Fitting a nanobody to a Yersinia acyl carrier protein

This site on a Yersinia acyl carrier protein poses a problem of mixed chemistry: its helices and the loop between them put greasy side chains right beside charged ones, mostly acids. A binder has to cover the former without stranding the latter away from water.

The target sequence: MSVTDRSDNILYVDILQWLQKNLVMITNCPLSKINPDARLILDLHIDSLEILELVIEVEKKTAKPLADDVWLQWNTINDIVEYIMLTKVTE

The starting nanobody: QVQLQESGGGLVQAGGSLRLSCAASGTSFSIPYAGWYRQAPGKEREFVAAITSGGRAYYADSVKGRFTISRDNAKNTVYLQMNSLKPEDTAVYYCAVWVLYRDGRPLVRYWGQGTQVTVSS

Here is the predicted structure of the unmutated complex.
Amino acid sequence: MSVTDRSDNILYVDILQWLQKNLVMITNCPLSKINPDARLILDLHIDSLEILELVIEVEKKTAKPLADDVWLQWNTINDIVEYIMLTKVTE
Amino acid sequence: QVQLQESGGGLVQAGGSLRLSCAASGTSFSIPYAGWYRQAPGKEREFVAAITSGGRAYYADSVKGRFTISRDNAKNTVYLQMNSLKPEDTAVYYCAVWVLYRDGRPLVRYWGQGTQVTVSS
Repeated sequence: MSVTDRSDNILYVDILQWLQKNLVMITNCPLSKINPDARLILDLHIDSLEILELVIEVEKKTAKPLADDVWLQWNTINDIVEYIMLTKVTE
Repeated sequence: QVQLQESGGGLVQAGGSLRLSCAASGTSFSIPYAGWYRQAPGKEREFVAAITSGGRAYYADSVKGRFTISRDNAKNTVYLQMNSLKPEDTAVYYCAVWVLYRDGRPLVRYWGQGTQVTVSS
């Protein structure tokens, strides 16, 4: 599939900023720790209830239920951004 | 182990209201999050609303201001009040709950069997 780099960069940045804002609110982590390669559990110490709140925010953002096994595979912030980008591309 | 019973669907005129209920039964569990989803014919299932045990609510943009999610923690029951209904709200509505068992099993999401909502113009 051919994809324009400029459109993907704009979408990526928008989603990342949205996710960072929500993670600050959910976890109370400072924004400076919430970068694309930060690991949800190992770097941000997110617990199971915080993960659920994040899942619901992502479901609201995409308007789609998040498959049960998809979020269990998320390791980093970027994994979530890529998931959301994928849902926007296939629409 | 957890059983969900949905009710309250039906046929209603545009502009009307319906109240959906979803009662969770079973033993030794809690529900940190519960929600409503819907699926119209030929479309993918979509998020409608969710609520935490503490009462914080989330809404899809398409229903915000018209739908209200609430819960009764004592009864493990989740409600969706649907006002100002539109034909595009026609769908099968599914309750879903995230369940936390006291025996240490992982967090699990259960789905109801769905209830039909039909909004005529």

Numbering runs sequentially along each chain, with no antibody scheme. All structures and changes in binding here are computed, and none is measured. Each variant edits the parent sequence, the best nanobody so far, and is compared with it.

1. What is the expected effect of Y58->T with Y59->F? In CDR2, Y58 hydrogen-bonds to target E53 and lies against I56, E57 and K60, while Y59 only grazes K60. Prediction: weaker binding. T58 keeps just a glancing contact with K60, and F59 sits much as before. Losing the ring at 58 is the likelier cause.

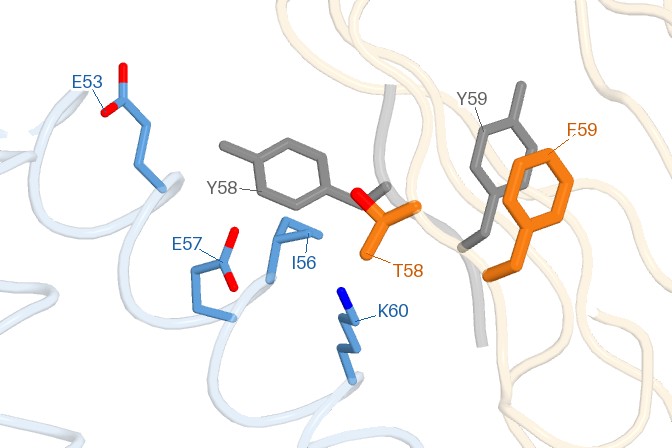
Y58->T and Y59->F beside target E53, I56, E57 and K60, with old side chains gray, new ones orange and target residues blue. The close-ups each come from a single predicted structure, whose polar contacts are dashed; the text follows the consensus of the predictions, so the two can differ.

2. What does Y59->L alone do to affinity? The tyrosine only brushes target K60. Prediction: it raises it, and L59 joins the parent sequence. Leucine brushes K60 just as lightly, so the contacts offer no explanation.

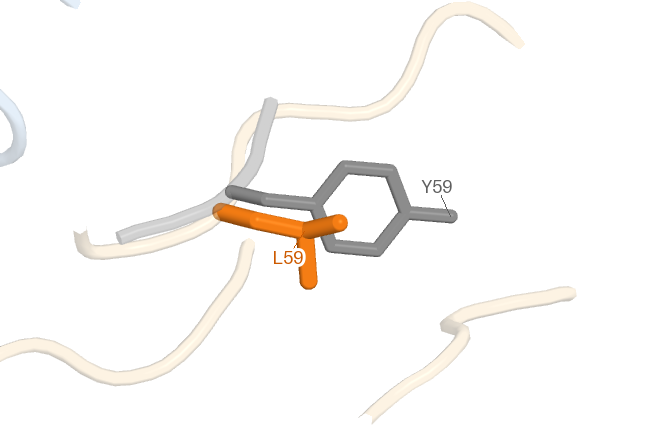
Y59->L, with no target residue near enough to draw.

3. Is P32->H with R109->L an improvement? P32 in CDR1 rests on target L49 and L52. R109 in CDR3 forms salt bridges with target E59 and D68 and hydrogen-bonds to the L66 backbone. Prediction: no, a large regression. The model finds no reliable bound arrangement. Leucine cannot replace arginine's polar bonds, though either edit could be responsible.

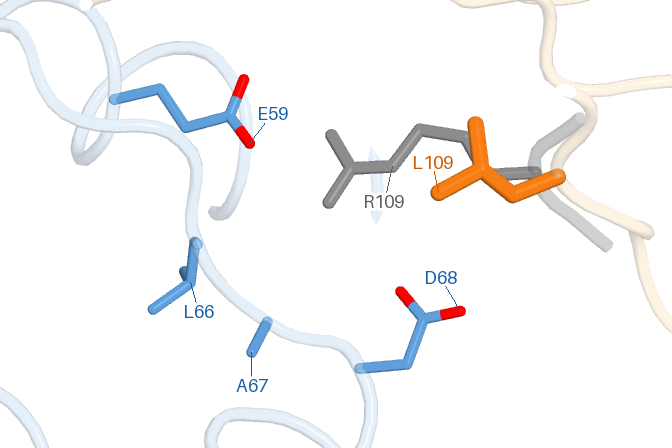
R109->L laid onto the parent's pose, near target E59, L66, A67 and D68.

4. How should W98->F, L107->P and V108->R affect binding? In CDR3, W98 contacts target L52, V55 and W71, L107 contacts L52, and V108 has no steady partner. Prediction: stronger binding, and all three edits carry forward. F98 adds target I56, P107 adds W71, and R108 grazes D68. Binder L100 also reaches target L52, R109 gains a backbone hydrogen bond to D68, and W111 meets P65. The loop seems better seated, but no edit can take the credit alone.

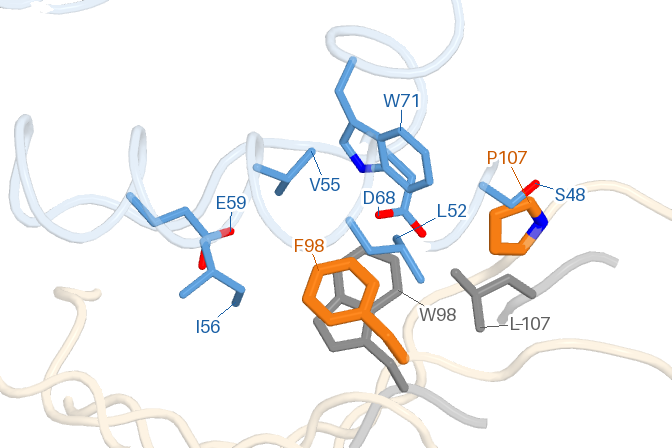
W98->F and L107->P among target S48, L52, V55, I56, E59, D68 and W71.

5. What do P32->L, A57->T and L59->R do to affinity? P32 rests on target L49, A57 makes no lasting contact, and L59 skims K60. Prediction: they lower it sharply. No dependable complex emerges. Proline may be holding CDR1 in shape, but this variant cannot separate the edits.

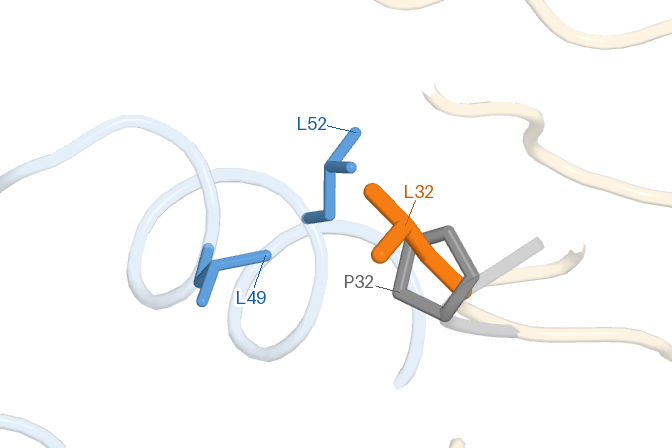
P32->L beside target L49 and L52.

6. Does combining Y33->L, F98->A and L100->Q improve binding? Y33 in CDR1 hydrogen-bonds to the target's L49 backbone and covers L52, E53 and I56. F98 covers target L52, V55, I56 and W71, and L100 touches L49 and L52. Prediction: no, a regression. L33 keeps L52 and I56, A98 keeps only L52, and Q100 hydrogen-bonds to target S48. The nanobody shifts, and its framework Y37 and R45 leave target P65. Stripping hydrophobic bulk probably loosens the fit.

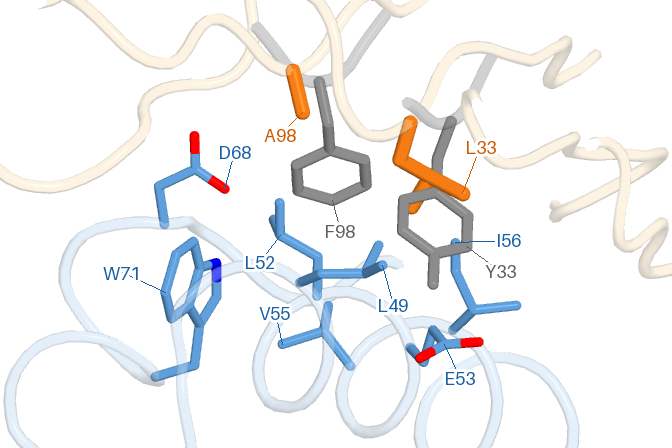
Y33->L and F98->A near target L49, L52, E53, V55, I56, D68 and W71.

7. What should we expect from Y58->R, L100->Y and P107->E? Y58 bonds to target E53 and lies along I56, E57 and K60. L100 contacts target L49 and L52, and P107 contacts L52 and W71. Prediction: much weaker binding. R58 forms salt bridges with E53 and E57, and Y100 hydrogen-bonds to target S48. But E107 has no steady contact, and binder R56 loses its bridge to E57. An acid plausibly suits the greasy patch poorly, and the arginines may compete.

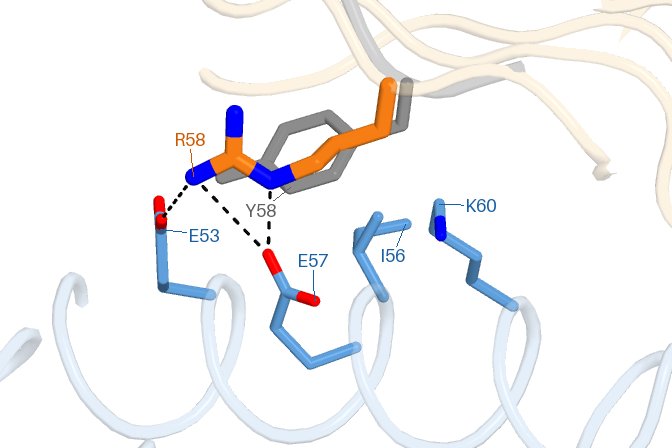
Y58->R beside target E53, I56, E57 and K60.

8. What does Y58->S do to affinity? The tyrosine supplies a hydrogen bond to target E53 and a broad surface against I56, E57 and K60. Prediction: it lowers it. Serine only grazes E57 and K60, and binder R56 again loses its bridge to E57. A hydroxyl seems of little use without the ring that gives it reach.

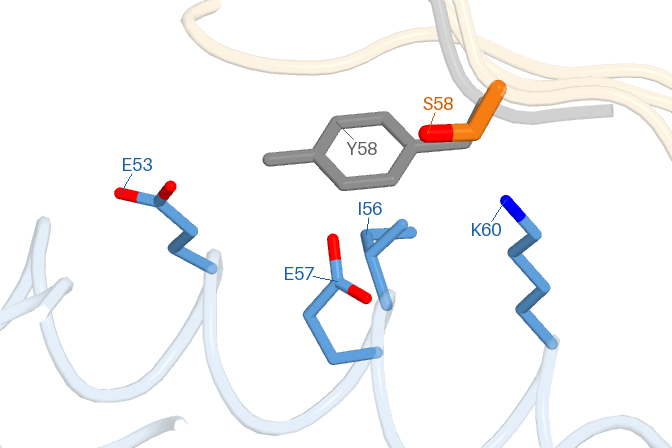
Y58->S beside target E53, I56, E57 and K60.

9. Is P32->L an improvement by itself? The proline sits against target L49. Prediction: no, a large regression. Leucine touches both L49 and L52, yet CDR3 suffers: F98 loses target I56, L100 loses L52, and P107 loses W71. The larger, more flexible residue may disturb how the loops sit together, and could account for variant 5.

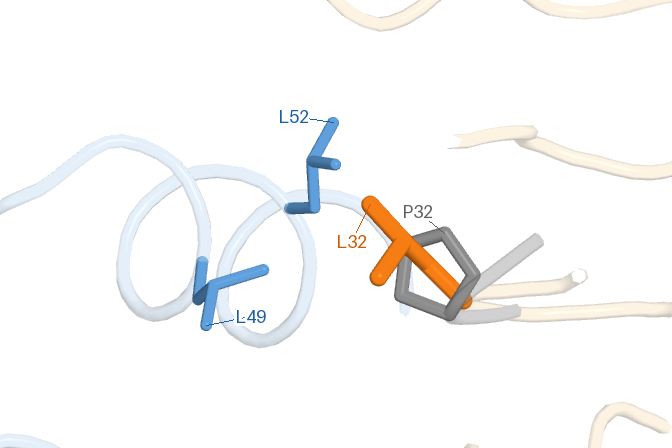
P32->L next to target L49 and L52.

10. What is the expected effect of R56->K, L59->S and R109->H? R56 in CDR2 pairs with target E53 and E57, and L59 skims K60. R109 pairs with target E59 and hydrogen-bonds with L66 and D68. Prediction: greatly diminished binding. The model cannot place the nanobody reliably. Histidine is shorter than arginine and mostly neutral, and lysine offers fewer hydrogen bonds, so either could contribute.

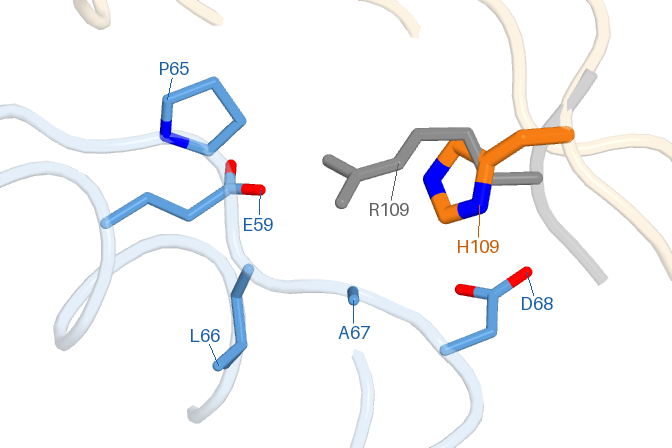
R109->H near target E59, P65, L66, A67 and D68.

11. What do T52->S and L59->R do to affinity? In CDR2, T52 has no steady partner and L59 just brushes target K60. Prediction: they raise it, and both enter the parent sequence. S52 and R59 touch no more than their predecessors, leaving the gain unexplained by contacts. Added positive charge might suit this acidic target, but that is conjecture.

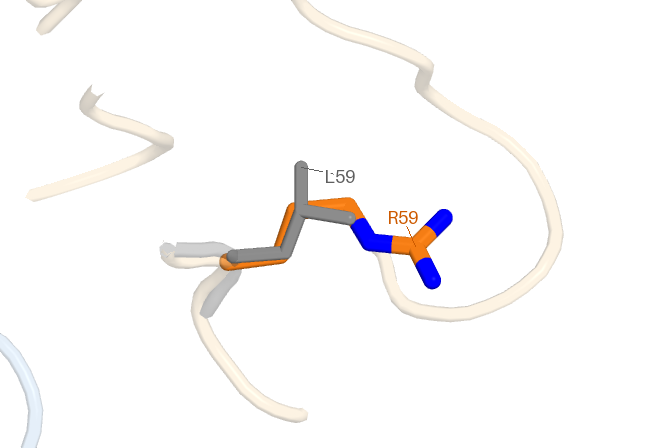
L59->R, with no target residue within drawing range.

12. Does R108->Y with R109->I improve binding? R108 grazes target D68, while R109 holds E59 and the L66 backbone. Prediction: no, a severe regression. No credible bound structure results. Both positive charges disappear, but R109 had the substantial contacts and is the stronger suspect.

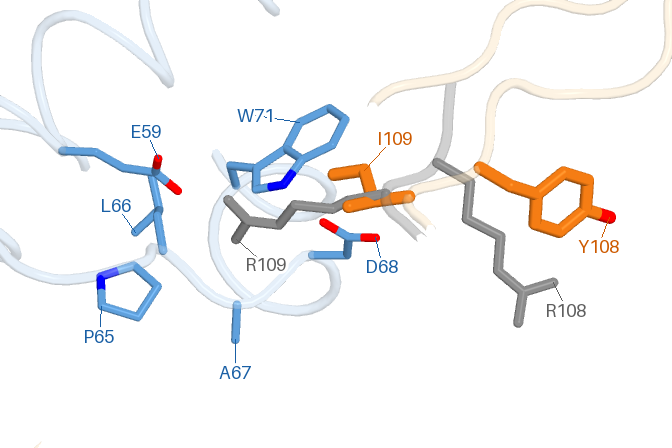
R108->Y and R109->I laid onto the parent's pose, near target E59, P65, L66, A67, D68 and W71.

13. How should F98->W affect binding? In the current parent sequence, F98 lies on target L52, V55 and I56. Prediction: essentially no effect, so F98 stays. Tryptophan keeps L52 and V55 and trades I56 for W71. Either ring appears to serve, suggesting that the gain in variant 4 owes more to its other edits.

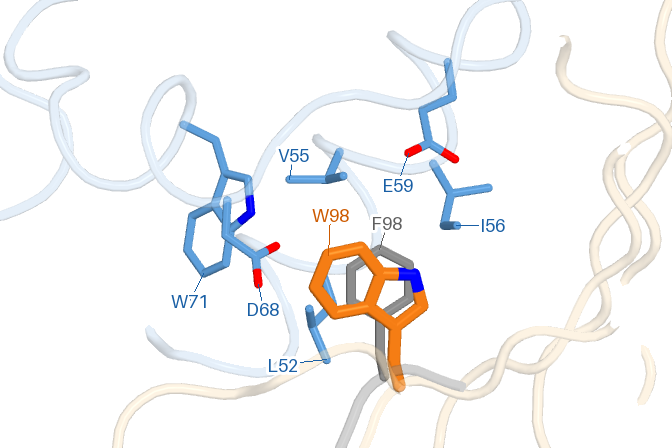
F98->W among target L52, V55, I56, E59, D68 and W71.

14. What do F98->G and P107->A do to affinity? F98 covers target L52, V55 and I56, and P107 covers S48, L52 and W71. Prediction: they lower it steeply. G98 hardly reaches L52, and A107 keeps only that residue. Binder R56 and Y58 also lose their bonds to target E53. Hollowing out the hydrophobic center probably unsettles its polar rim.

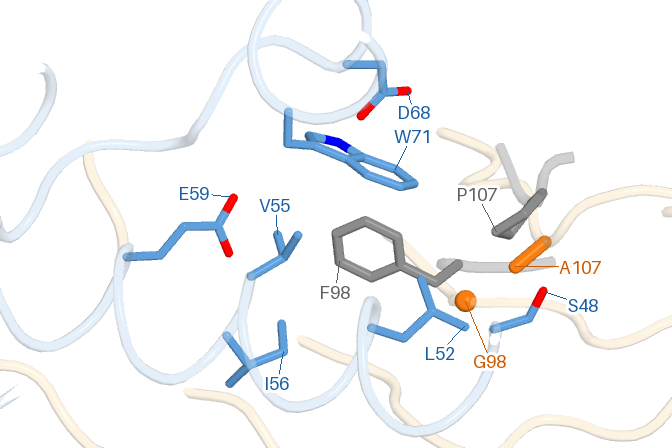
F98->G and P107->A near target S48, L52, V55, I56, E59, D68 and W71.

15. Is the Y33->F, R59->Y and R108->T variant an improvement? Y33 lies on target L52, E53 and I56, while R59 and R108 skim K60 and D68 respectively. Prediction: no, it is about level, and the parent sequence stands. F33 keeps the same partners, Y59 still skims K60, T108 makes no steady contact, and P107 loses target W71. Unless effects cancel, neither the hydroxyl at 33 nor these peripheral charges matter much.

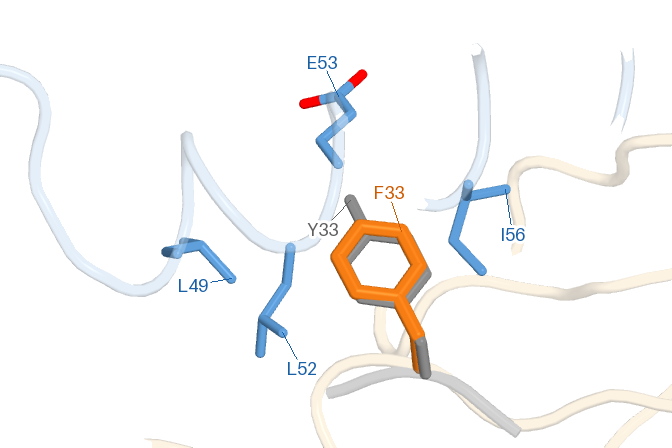
Y33->F beside target L49, L52, E53 and I56.

16. What should we expect from F98->W, P107->I and R108->Y? F98 contacts target L52, V55 and I56, P107 contacts S48, L52 and W71, and R108 grazes D68. Prediction: diminished binding. W98 adds W71 while I107 loses it, and Y108 still grazes D68. Binder L100 and W111 leave target L49 and P65 respectively. Since F98->W alone is neutral, losing proline's hold on the loop is a plausible cause, though Y108 may contribute.

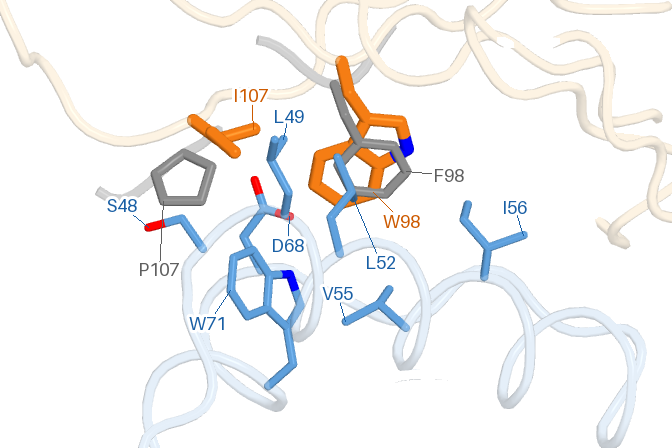
F98->W and P107->I among target S48, L49, L52, V55, I56, D68 and W71.

17. What does R109->N do to affinity? The arginine forms a salt bridge with target E59 and a hydrogen bond to the L66 backbone. Prediction: it lowers it drastically. This edit alone leaves the model without a trustworthy complex. Asparagine is polar but short and uncharged, so reach and charge probably matter, consistent with variants 3, 10 and 12.

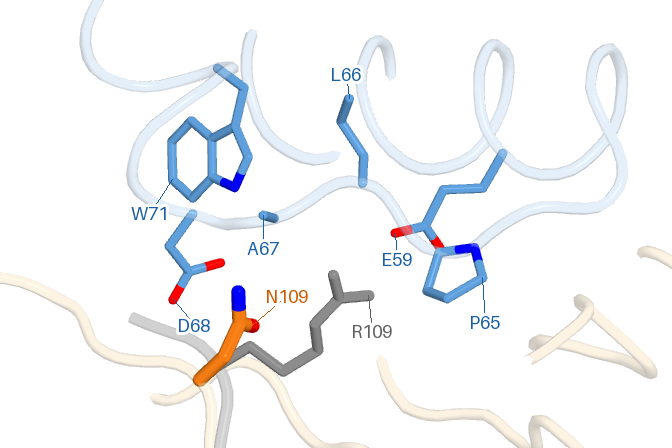
R109->N laid onto the parent's pose, near target E59, P65, L66, A67, D68 and W71.

18. Do Y58->R, P107->F and R108->N improve binding? Y58 bonds to target E53 and lies on I56 and E57. P107 contacts target S48, L52 and W71, and R108 brushes D68. Prediction: no, a large regression. R58 bridges to E53 and E57, F107 keeps L52 and W71, and N108 has no steady partner. Binder F98 loses target V55. The bulky F107 may crowd it, though the blame cannot be divided.

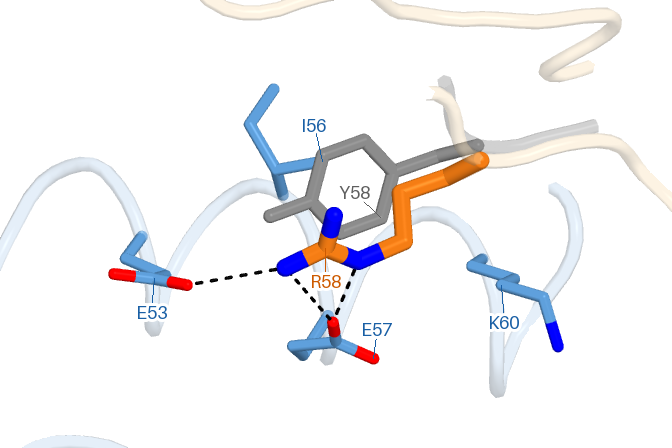
Y58->R alongside target E53, I56, E57 and K60.

The best design is variant 11, which carries T52->S, Y59->R, W98->F, L107->P and V108->R relative to the start. It is predicted to bind far better than the starting nanobody, with a confidently modelled interface.

Its sequence: QVQLQESGGGLVQAGGSLRLSCAASGTSFSIPYAGWYRQAPGKEREFVAAISSGGRAYRADSVKGRFTISRDNAKNTVYLQMNSLKPEDTAVYYCAVFVLYRDGRPPRRYWGQGTQVTVSS

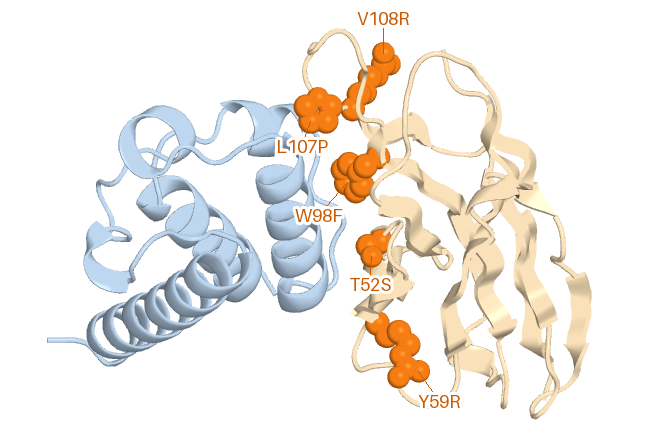
The final complex, with the target pale blue, the binder pale orange and side chains that differ from the start as orange spheres.

What does this target want? Over its hydrophobic patch of L49, L52, V55, I56 and W71, the predictions favor aromatic rings at binder positions 33 and 98, alongside L100 and prolines at 32 and 107. At the acidic rim they favor arginine at 109, reaching target E59 and the L66 backbone, and tyrosine at 58, bonding to E53 while covering I56. Binder R56 pairs with target E53 and E57, although it is never edited alone. Framework Y37, R45, F47 and W111, all unedited, cover the target from E59 to P65.

Binder positions 59 and 108 look more tolerant. The predictions argue against replacing R109, shrinking 58 or 98, or giving up either proline, although the evidence at 107 and against small residues at 98 comes only from combined edits. They also favor preserving the overall fit over adding contacts, since both variants with new salt bridges from R58 fare far worse.